The surface this nanobody covered on a thiol-disulfide isomerase from Tsukamurella took in several strands, a short helix and the loops beside them. It was a mixed patch, with acidic side chains, hydrophobic ones and exposed backbone lying close together.

The target sequence was: MAVITLLTREGCGMCARAHDELTALRAEVPFDYEQVDVDAPGNTELRGEYGDMLPVVLLDGSTHSYWEVDVRRLRADLAT

The starting nanobody was: EVQLVESGGGLVQAGGSLRLSCVASGIGANVNNMAWYRQPPGNERDWVATILGTTPIYADSVKGRFTVSRDNAKNTLYLQMNSLEPEDTATYYCWDLVRKIWGQGTLVTVSS

Modelled complex:
Amino acid sequence: MAVITLLTREGCGMCARAHDELTALRAEVPFDYEQVDVDAPGNTELRGEYGDMLPVVLLDGSTHSYWEVDVRRLRADLAT
Amino acid sequence: EVQLVESGGGLVQAGGSLRLSCVASGIGANVNNMAWYRQPPGNERDWVATILGTTPIYADSVKGRFTVSRDNAKNTLYLQMNSLEPEDTATYYCWDLVRKIWGQGTLVTVSS
């Protein structure tokens, strides 16, 4: 099963919107879904890599989109 | 609650290999988004490797020598360490990126 990871930060409005969109998509297409707080102490390498581009959506660990969820493309990629 | 327990550490000669394990247990445990860190004696905890879903990333100092992997059926994260050097001596910890918890650590000592 595919793993969707949302890289996020507390107080990020666009991150909250991305979460809502992924939650809605999950009702249509099954995937494992987890959120990662880039400001957590053990997540320093993620904060350095992605902190200026939040929210970031990863599909199986590969960057799929940043600043937003590309719902149409993500749905298509999950279908293959 | 989720707990992480590392094992597989020990004493090994330079050039040798070890495989570390990190078992995640508890309701909701998984090993989808995990990292390995190490703390050399008298030093700060340094990042070693991260696995996000199926994609690993490595610190430059371990690329080509260390491989991270996992077995989801067993909720276990692995670190295969090859071509070990004395500078790899440290306590190794796993870290859960999502649940923000550390394991207790396993000691690796590499002798020359």
């Amino acid at each position: 099963m595919a793993v969707i990871t949302l890289l996020t930060r507390e107080g990020c409005g666009m991150c909250a919107r991305a979460h809502d969109e992924l939650t809605a998509l999950r009702a249509e297409v099954p995937f494992d879904y987890e959120q990662v707080d880039v400001d957590a102490p053990g997540n320093t390498e993620l904060r350095g890599e992605y902190g200026d581009m939040l929210p970031v959506v990863l599909l199986d660990g590969s960057t799929h989109s940043y600043w937003e969820v590309d719902v149409r493309r993500l749905r298509a990629d999950l279908a293959t | 609650e989720v707990q992480l327990v590392e094992s597989g550490g020990g004493l090994v000669q330079a050039g040798g290999s070890l495989r570390l394990s990190c078992v995640a247990s508890g309701i909701g445990a998984n090993v989808n988004n995990m990292a390995w860190y190490r703390q050399p004696p008298g030093n700060e905890r340094d990042w070693v490797a991260t696995i996000l879903g199926t994609t690993p990333i490595y610190a430059d100092s371990v690329k080509g020598r260390f491989t991270v992997s996992r077995d989801n059926a067993k909720n276990t994260l692995y670190l295969q360490m090859n071509s070990l050097e004395p500078e790899d001596t440290a306590t190794y910890y796993c870290w859960d990126l999502v649940r923000k918890i550390w394991g207790q650590g396993t000691l690796v000592t590499v002798s020359s």

Residues are numbered sequentially along each chain, not by an antibody scheme. All structures and shifts in binding came from computation, not experiment. Every variant was built on the best design so far, the current lead, and compared with it.

## Variant 1: T55I/L97E

The binder's Thr55, in CDR2, rested on target Gly61. Its Leu97, in CDR3, lay against target Val36 and Leu46 and made a backbone hydrogen bond to Asn43. This variant was predicted to bind far worse, and no reliable pose emerged. A carboxylate probably suited Leu97's hydrophobic neighbours poorly, though Ile55 may have contributed.

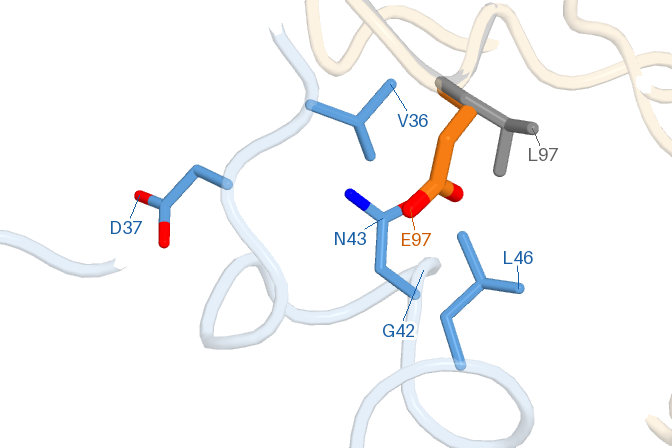
L97E laid onto the earlier pose near target Val36, Asn43 and Leu46, with the old side chain gray, the new one orange and the target blue. Each close-up shows one of several predicted models, with close polar atoms joined by dashes; a bond that most other predictions lack is treated as absent in the text.

## Variant 2: L97T/R99I

Here Leu97 became a smaller, polar residue, and isoleucine replaced the binder's Arg99, which formed a salt bridge with target Glu34. The pair was expected to reduce affinity sharply. Thr97 kept the leucine's contacts, but Ile99 found no lasting partner, making the lost charge pair the likelier cause.

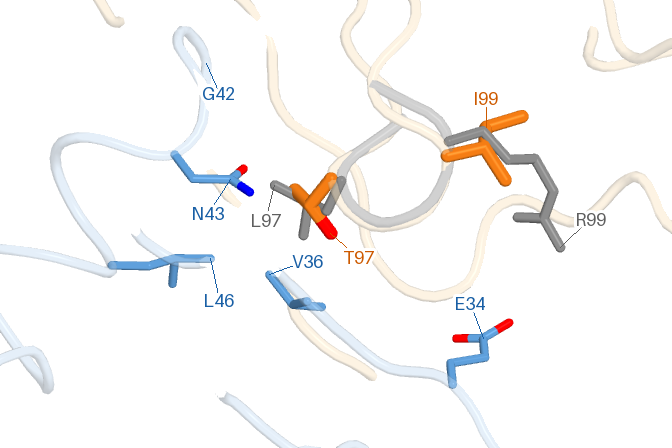
L97T/R99I with target Glu34, Val36, Asn43 and Leu46.

## Variant 3: L52M/T54N

In CDR2, Leu52 touched target Leu46 and Leu58 and bonded backbone to backbone with Gly61, while Thr54 hydrogen-bonded to the backbone of target Asp60. The variant was predicted to bind better and became the current lead. Met52 still reached both leucines but gave up the Gly61 bond, and Asn54 kept only the bond between backbones. These contacts did not explain the gain.

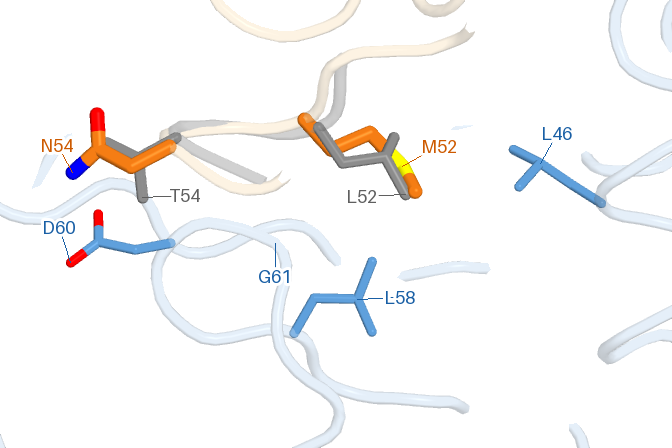
L52M/T54N with target Leu46, Leu58, Asp60 and Gly61.

## Variant 4: G53N/R99I

The binder's Gly53 only grazed target Asp60 and Gly61, and Arg99 was paired with target Glu34. A large drop in affinity was expected. Asn53 settled against target Val3, Asp60 and Gly61, but the salt bridge vanished, as did contacts from binder Asn32, Asn33 and Asn54. Removing the arginine again looked costly, and crowding at 53 may have added to it.

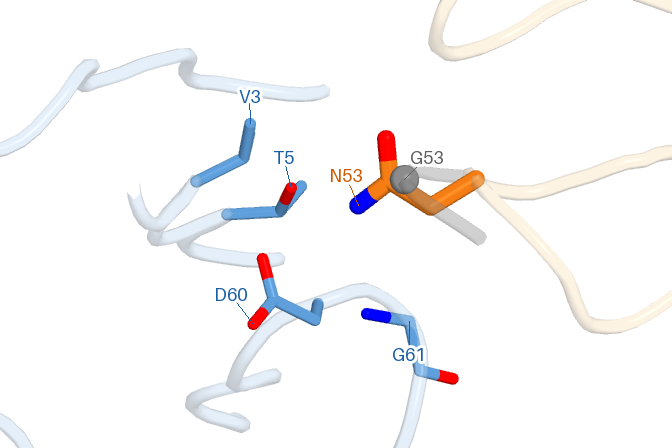
G53N with target Val3, Thr5, Asp60 and Gly61.

## Variant 5: N32L/R99P

Asn32, in CDR1, leaned on target Val3, and Arg99 supplied the positive charge for target Glu34. The model predicted much worse binding, in a shifted pose. Leu32 spread onto target Asp60 and Gly61, while Pro99 made no consistent contact. CDR2 gained some interactions and lost others, apparently without making up for the salt bridge.

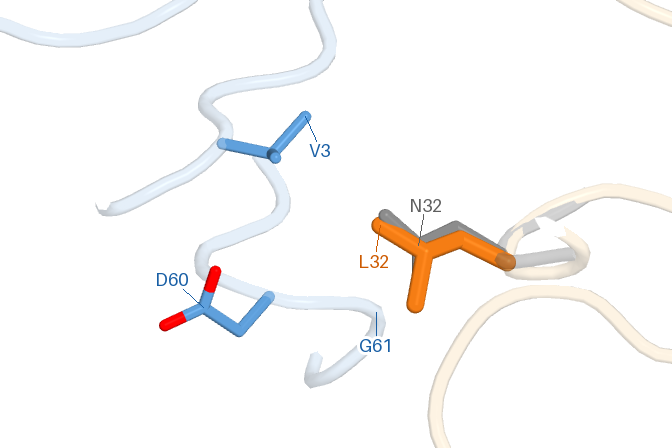
N32L with target Val3, Asp60 and Gly61, the old binder laid onto the new pose.

## Variant 6: M52S/K100L

The binder's Met52 sat on target Leu46 and Leu58. Its Lys100, in CDR3, formed a salt bridge with target Asp37 and touched Ala40. These changes were expected to enhance affinity, and the variant took over as the current lead.

Ser52 scarcely reached the leucines, and Leu100 kept only Ala40. Elsewhere, binder Asn33 met Val36, Thr50 met Leu46, and framework Tyr37 hydrogen-bonded to Glu45, although contacts with target Val3 and Asp60 were lost. The gain may have come from this resettling more than from either new side chain.

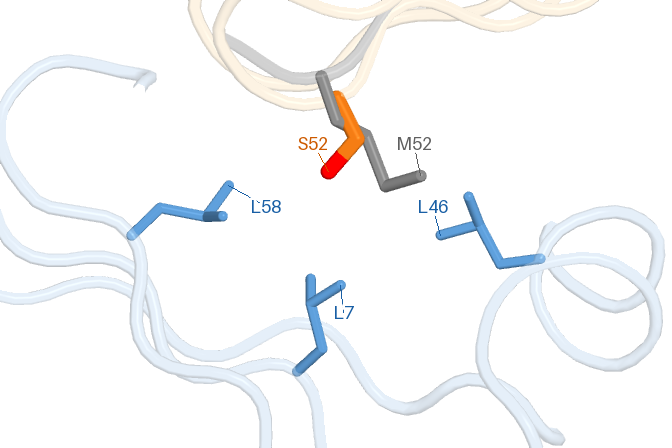
M52S with target Leu7, Leu46 and Leu58, the old binder laid onto the new pose.

## Variant 7: I57K/W95A

Ile57, in CDR2, lay along target Glu45 and Glu49. Trp95, in CDR3, covered target Gly42 and hydrogen-bonded to its backbone and to Asn43. Binding was predicted to be far worse, with no dependable pose. Lysine might have suited the glutamates, but alanine could replace neither the indole's broad face nor its hydrogen bonding.

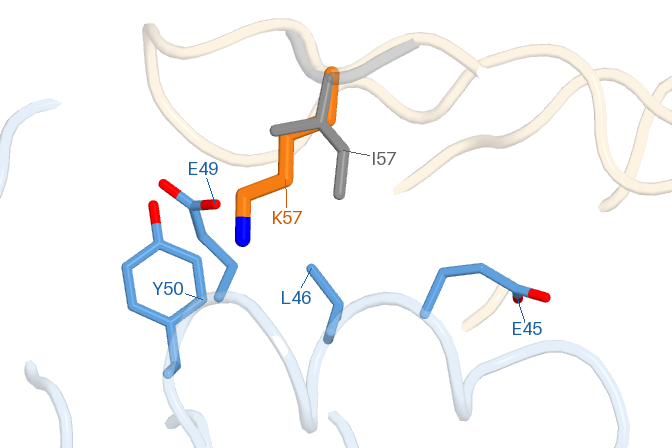
I57K laid onto the earlier pose near target Glu45, Leu46, Glu49 and Tyr50.

## Variant 8: N54H/V98K

In the current lead, Asn54 hydrogen-bonded to target Ser62 and to the backbone of Asp60 and Gly61, while the binder's Val98 rested on target Glu34. The two changes were expected to reduce affinity greatly, and the model could not place the binder with confidence. Histidine perhaps failed to reproduce the amide's bonding geometry, though the long lysine could also have interfered.

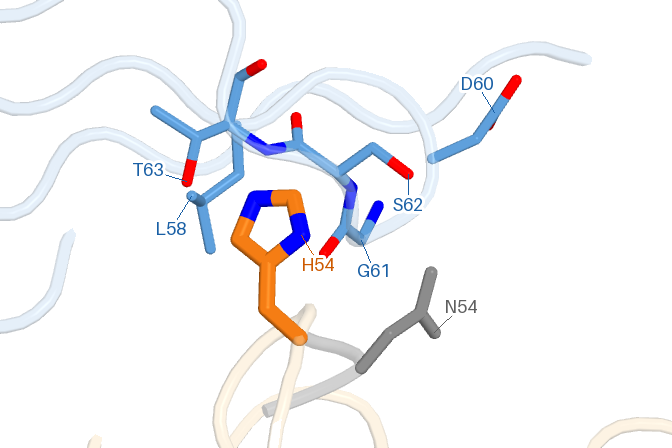
N54H laid onto the earlier pose near target Asp60, Gly61 and Ser62.

## Variant 9: T55V/V98L

The binder's Thr55 now just brushed target Tyr50, and Val98 lay against target Glu34. This variant was predicted to bind much worse and had no convincing pose. The old contacts hardly explained so large an effect from such conservative changes.

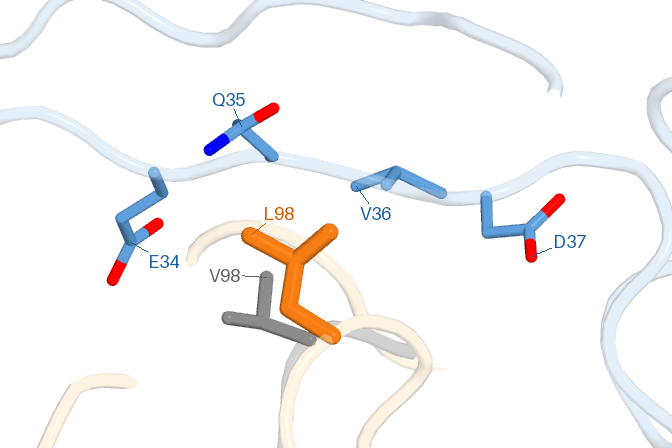
V98L laid onto the earlier pose near target Glu34, Gln35, Val36 and Asp37.

## Variant 10: G53D/L97R

The binder's Gly53 lay at the edge of target Leu58 and Gly61, and Leu97 nestled among target Val36, Asn43 and Leu46. Predicted affinity fell steeply, and the pose became uncertain. Both changes put charge near hydrophobic side chains, where shedding water would probably have gone uncompensated.

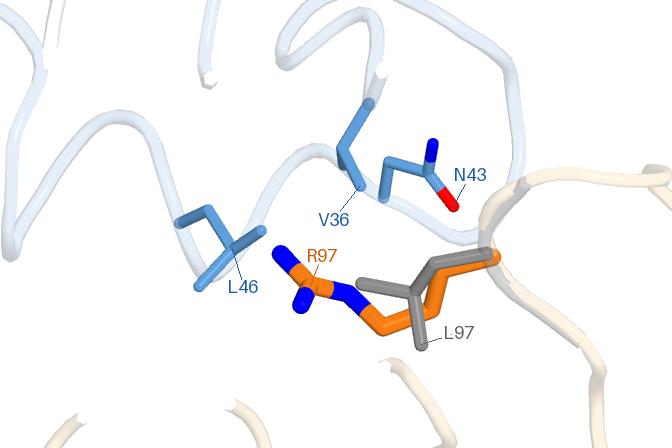
L97R laid onto the earlier pose near target Val36, Asn43 and Leu46.

## Variant 11: L97P/V98P

Two prolines replaced the CDR3 residues that covered target Glu34, Val36 and Leu46 and made a backbone bond to Asn43. Far worse binding was predicted, without a settled pose. Proline restricts the backbone and has no amide hydrogen, so two in a row may well have distorted the loop.

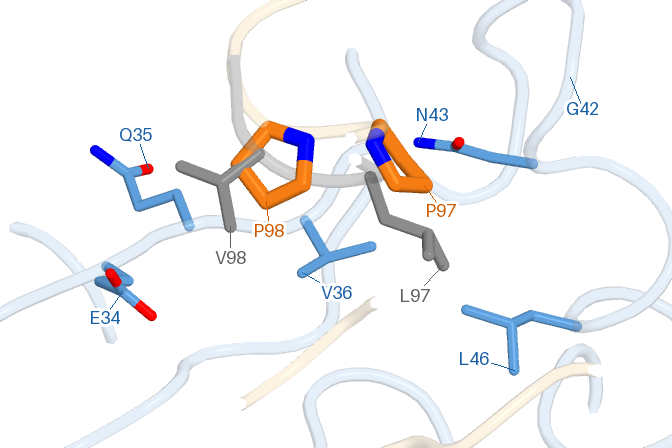
L97P/V98P laid onto the earlier pose near target Glu34, Val36, Asn43 and Leu46.

## Variant 12: L97A/V98L

At the same two binder positions, the side chain facing target Val36 and Leu46 shrank and the one on Glu34 grew. This too was expected to reduce affinity substantially, and no trustworthy pose was found. Alanine probably left hydrophobic surface uncovered, but V98L had also featured in variant 9 and could have shared the responsibility.

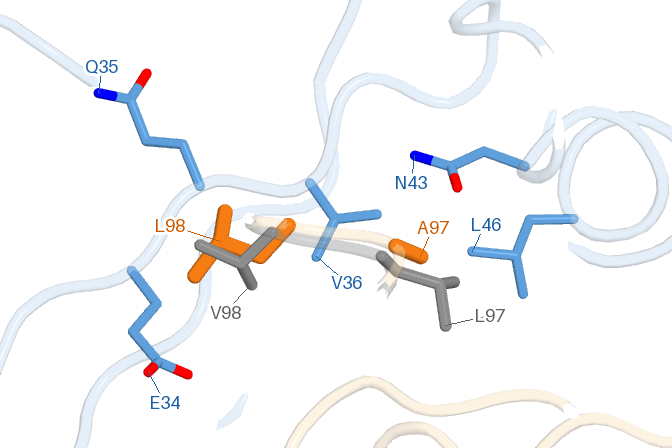
L97A/V98L laid onto the earlier pose near target Glu34, Val36, Asn43 and Leu46.

## Variant 13: N32D/L100M

The binder's Asn32 now made only glancing contact with target Val3 and Glu34, and Leu100 touched target Ala40. The variant was predicted to bind far worse, with its placement unresolved. Repulsion between Asp32 and the target's Glu34 was plausible, although the methionine's effect could not be separated.

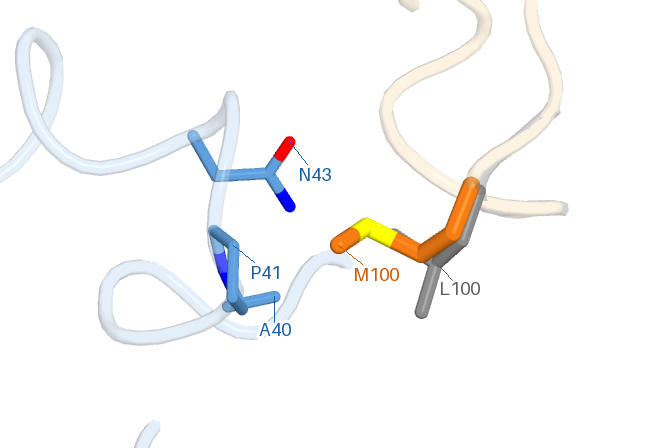
L100M laid onto the earlier pose near target Ala40, Pro41 and Asn43.

## Variant 14: N33L/L97G

Asn33, in CDR1, hydrogen-bonded to target Thr5 and Glu34 and touched Val36, which the binder's Leu97 also covered. A severe loss of affinity was expected, and no pose was credible. Leucine could not make the amide's bonds, and glycine offered no side chain for packing, so either might have been enough.

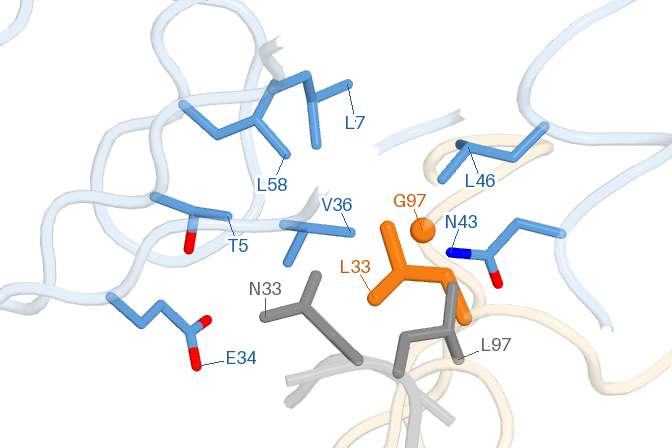
N33L/L97G with target Thr5, Glu34, Val36, Asn43 and Leu46.

## Variant 15: N33D/T50V

The binder's Asn33, bonded to target Thr5 and Glu34, became an acid, and its Thr50, against target Leu46, became valine. The prediction was much worse binding and no reliable pose. Valine seemed a reasonable neighbour for leucine, so suspicion fell on Asp33, which swapped a hydrogen-bond donor for a negative charge beside Glu34.

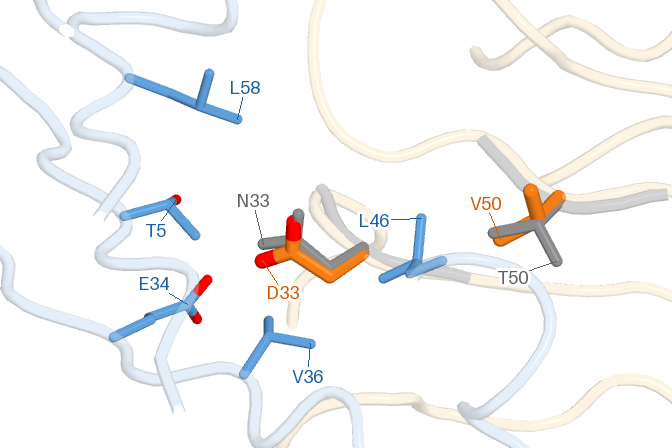
N33D/T50V laid onto the earlier pose near target Thr5, Glu34, Val36 and Leu46.

## Variant 16: N30Y/L100I

Asn30, in CDR1, gave target Glu34 another hydrogen bond, and the binder's Leu100 lay on target Ala40. Together the changes were expected to reduce affinity heavily, leaving the pose in doubt. A bulky tyrosine may have disrupted the bonding around Glu34, though isoleucine's different branching could also have mattered.

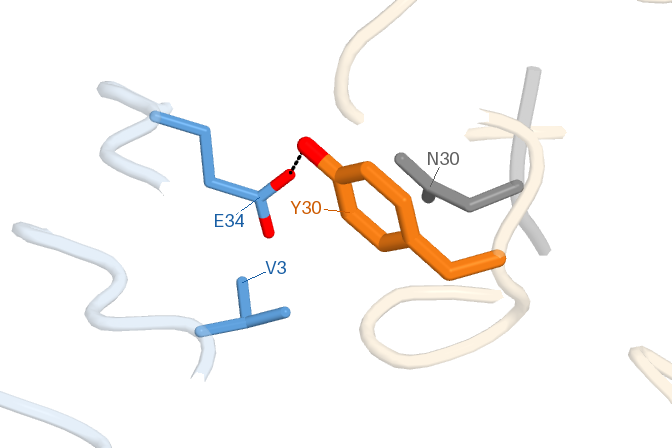
N30Y with target Val3 and Glu34.

## Variant 17: S52L/N54T

The binder's Ser52 hovered near target Leu7, Leu46 and Leu58, while Asn54 gripped the stretch from target Asp60 to Ser62. Restoring both starting residues was predicted to make binding far worse. Leu52 reached all three leucines and target Tyr50, but Thr54 kept only a backbone bond to Gly61. Binder Thr50 and Ile57 also lost contact with Leu46 and Glu45, respectively. The added packing apparently could not offset these losses.

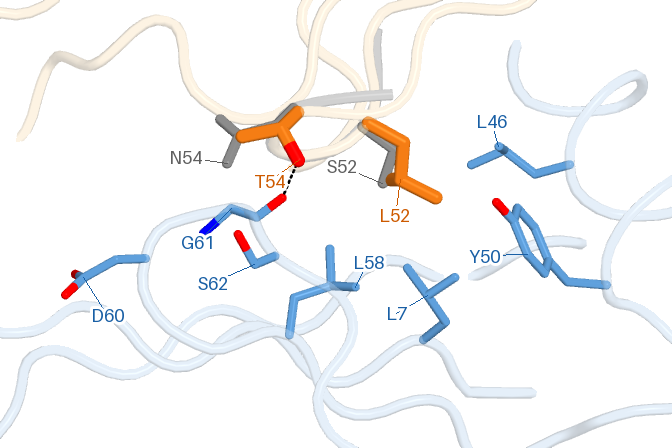
S52L/N54T with target Leu7, Leu46, Tyr50, Leu58, Gly61 and Ser62.

## Variant 18: N33L/W95N

The binder's Asn33 bonded to target Thr5 and Glu34, and its Trp95 to target Gly42 and Asn43. This variant was predicted to bind much worse, and the model found no clear pose. Leucine lacked the polar groups, and asparagine was probably too short to stand in for the indole.

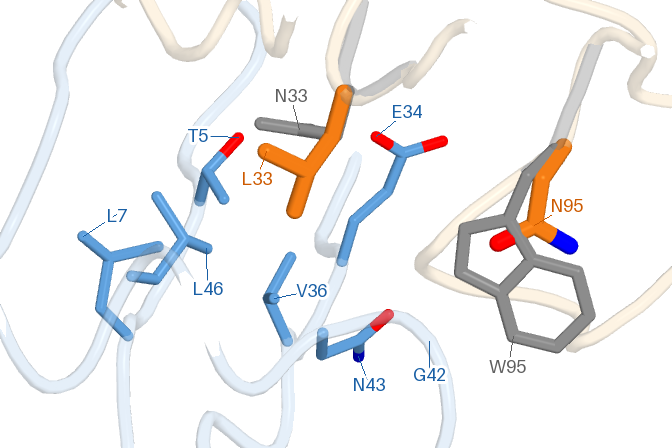
N33L/W95N laid onto the earlier pose near target Thr5, Glu34, Gly42 and Asn43.

## Variant 19: N32M/S52F

Both binder residues were only lightly engaged, Asn32 near target Val3 and Glu34, and Ser52 near target Leu7, Leu46 and Leu58. The changes were expected to enhance affinity, and this variant became the current lead.

Met32 rested on target Asp60, and Phe52 fitted among target Leu7, Leu46, Tyr50, Val56 and Leu58. Binder Tyr37 lost its bond to Glu45, and Leu97 let go of Leu46. The ring probably helped by filling a hydrophobic pocket while Asn54 kept its bonds, although neither change was tested alone.

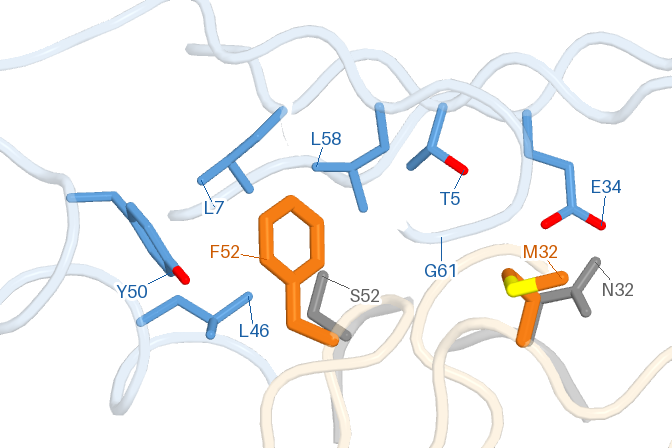
N32M/S52F with target Leu7, Glu34, Leu46, Tyr50 and Leu58.

## What the predictions favored

Variant 19 was the best design overall, carrying N32M/L52F/T54N/K100L relative to the start. It was predicted to bind far better than the starting nanobody, with a confidently modelled interface.

Its sequence was: EVQLVESGGGLVQAGGSLRLSCVASGIGANVMNMAWYRQPPGNERDWVATIFGNTPIYADSVKGRFTVSRDNAKNTLYLQMNSLEPEDTATYYCWDLVRLIWGQGTLVTVSS

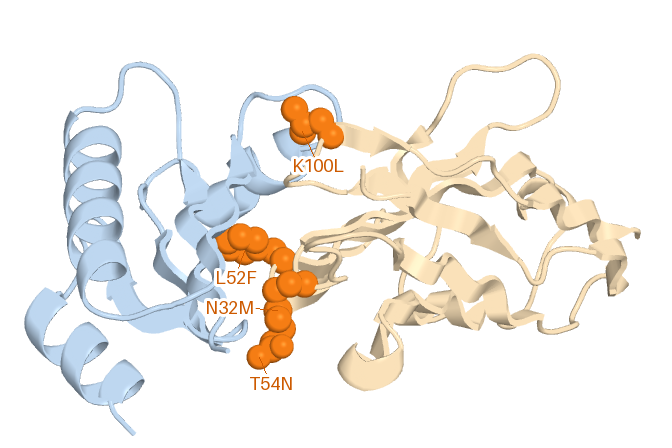
The whole final complex, with the target pale blue, the binder pale orange and the side chains that differ from the start as orange spheres.

Because changes always came in pairs, the lessons for single positions remained inferences. Around target Glu34, the predictions favored hydrogen-bond donors and a positive charge, supplied by binder Asn30, Asn33 and Arg99, with Val98 alongside. The salt bridge from binder position 100 to target Asp37, by contrast, appeared dispensable, and leucine on Ala40 served there.

Along the target's Gly42 loop and helix, they favored the binder's aromatic Tyr37 and Trp95, with Leu97 against target Val36 and Asn43. In CDR2 they favored asparagine at 54, bonded to target Asp60 through Ser62. With that amide present, position 52 tolerated even serine, but the best design put phenylalanine into the target's leucine-lined pocket and methionine at nearby position 32.

The changes to avoid, on these predictions, were replacing binder Arg99, Asn33 or Asn54, shrinking Trp95, altering Val98, making position 97 charged, small or rigid, and placing an acid beside the target's Glu34.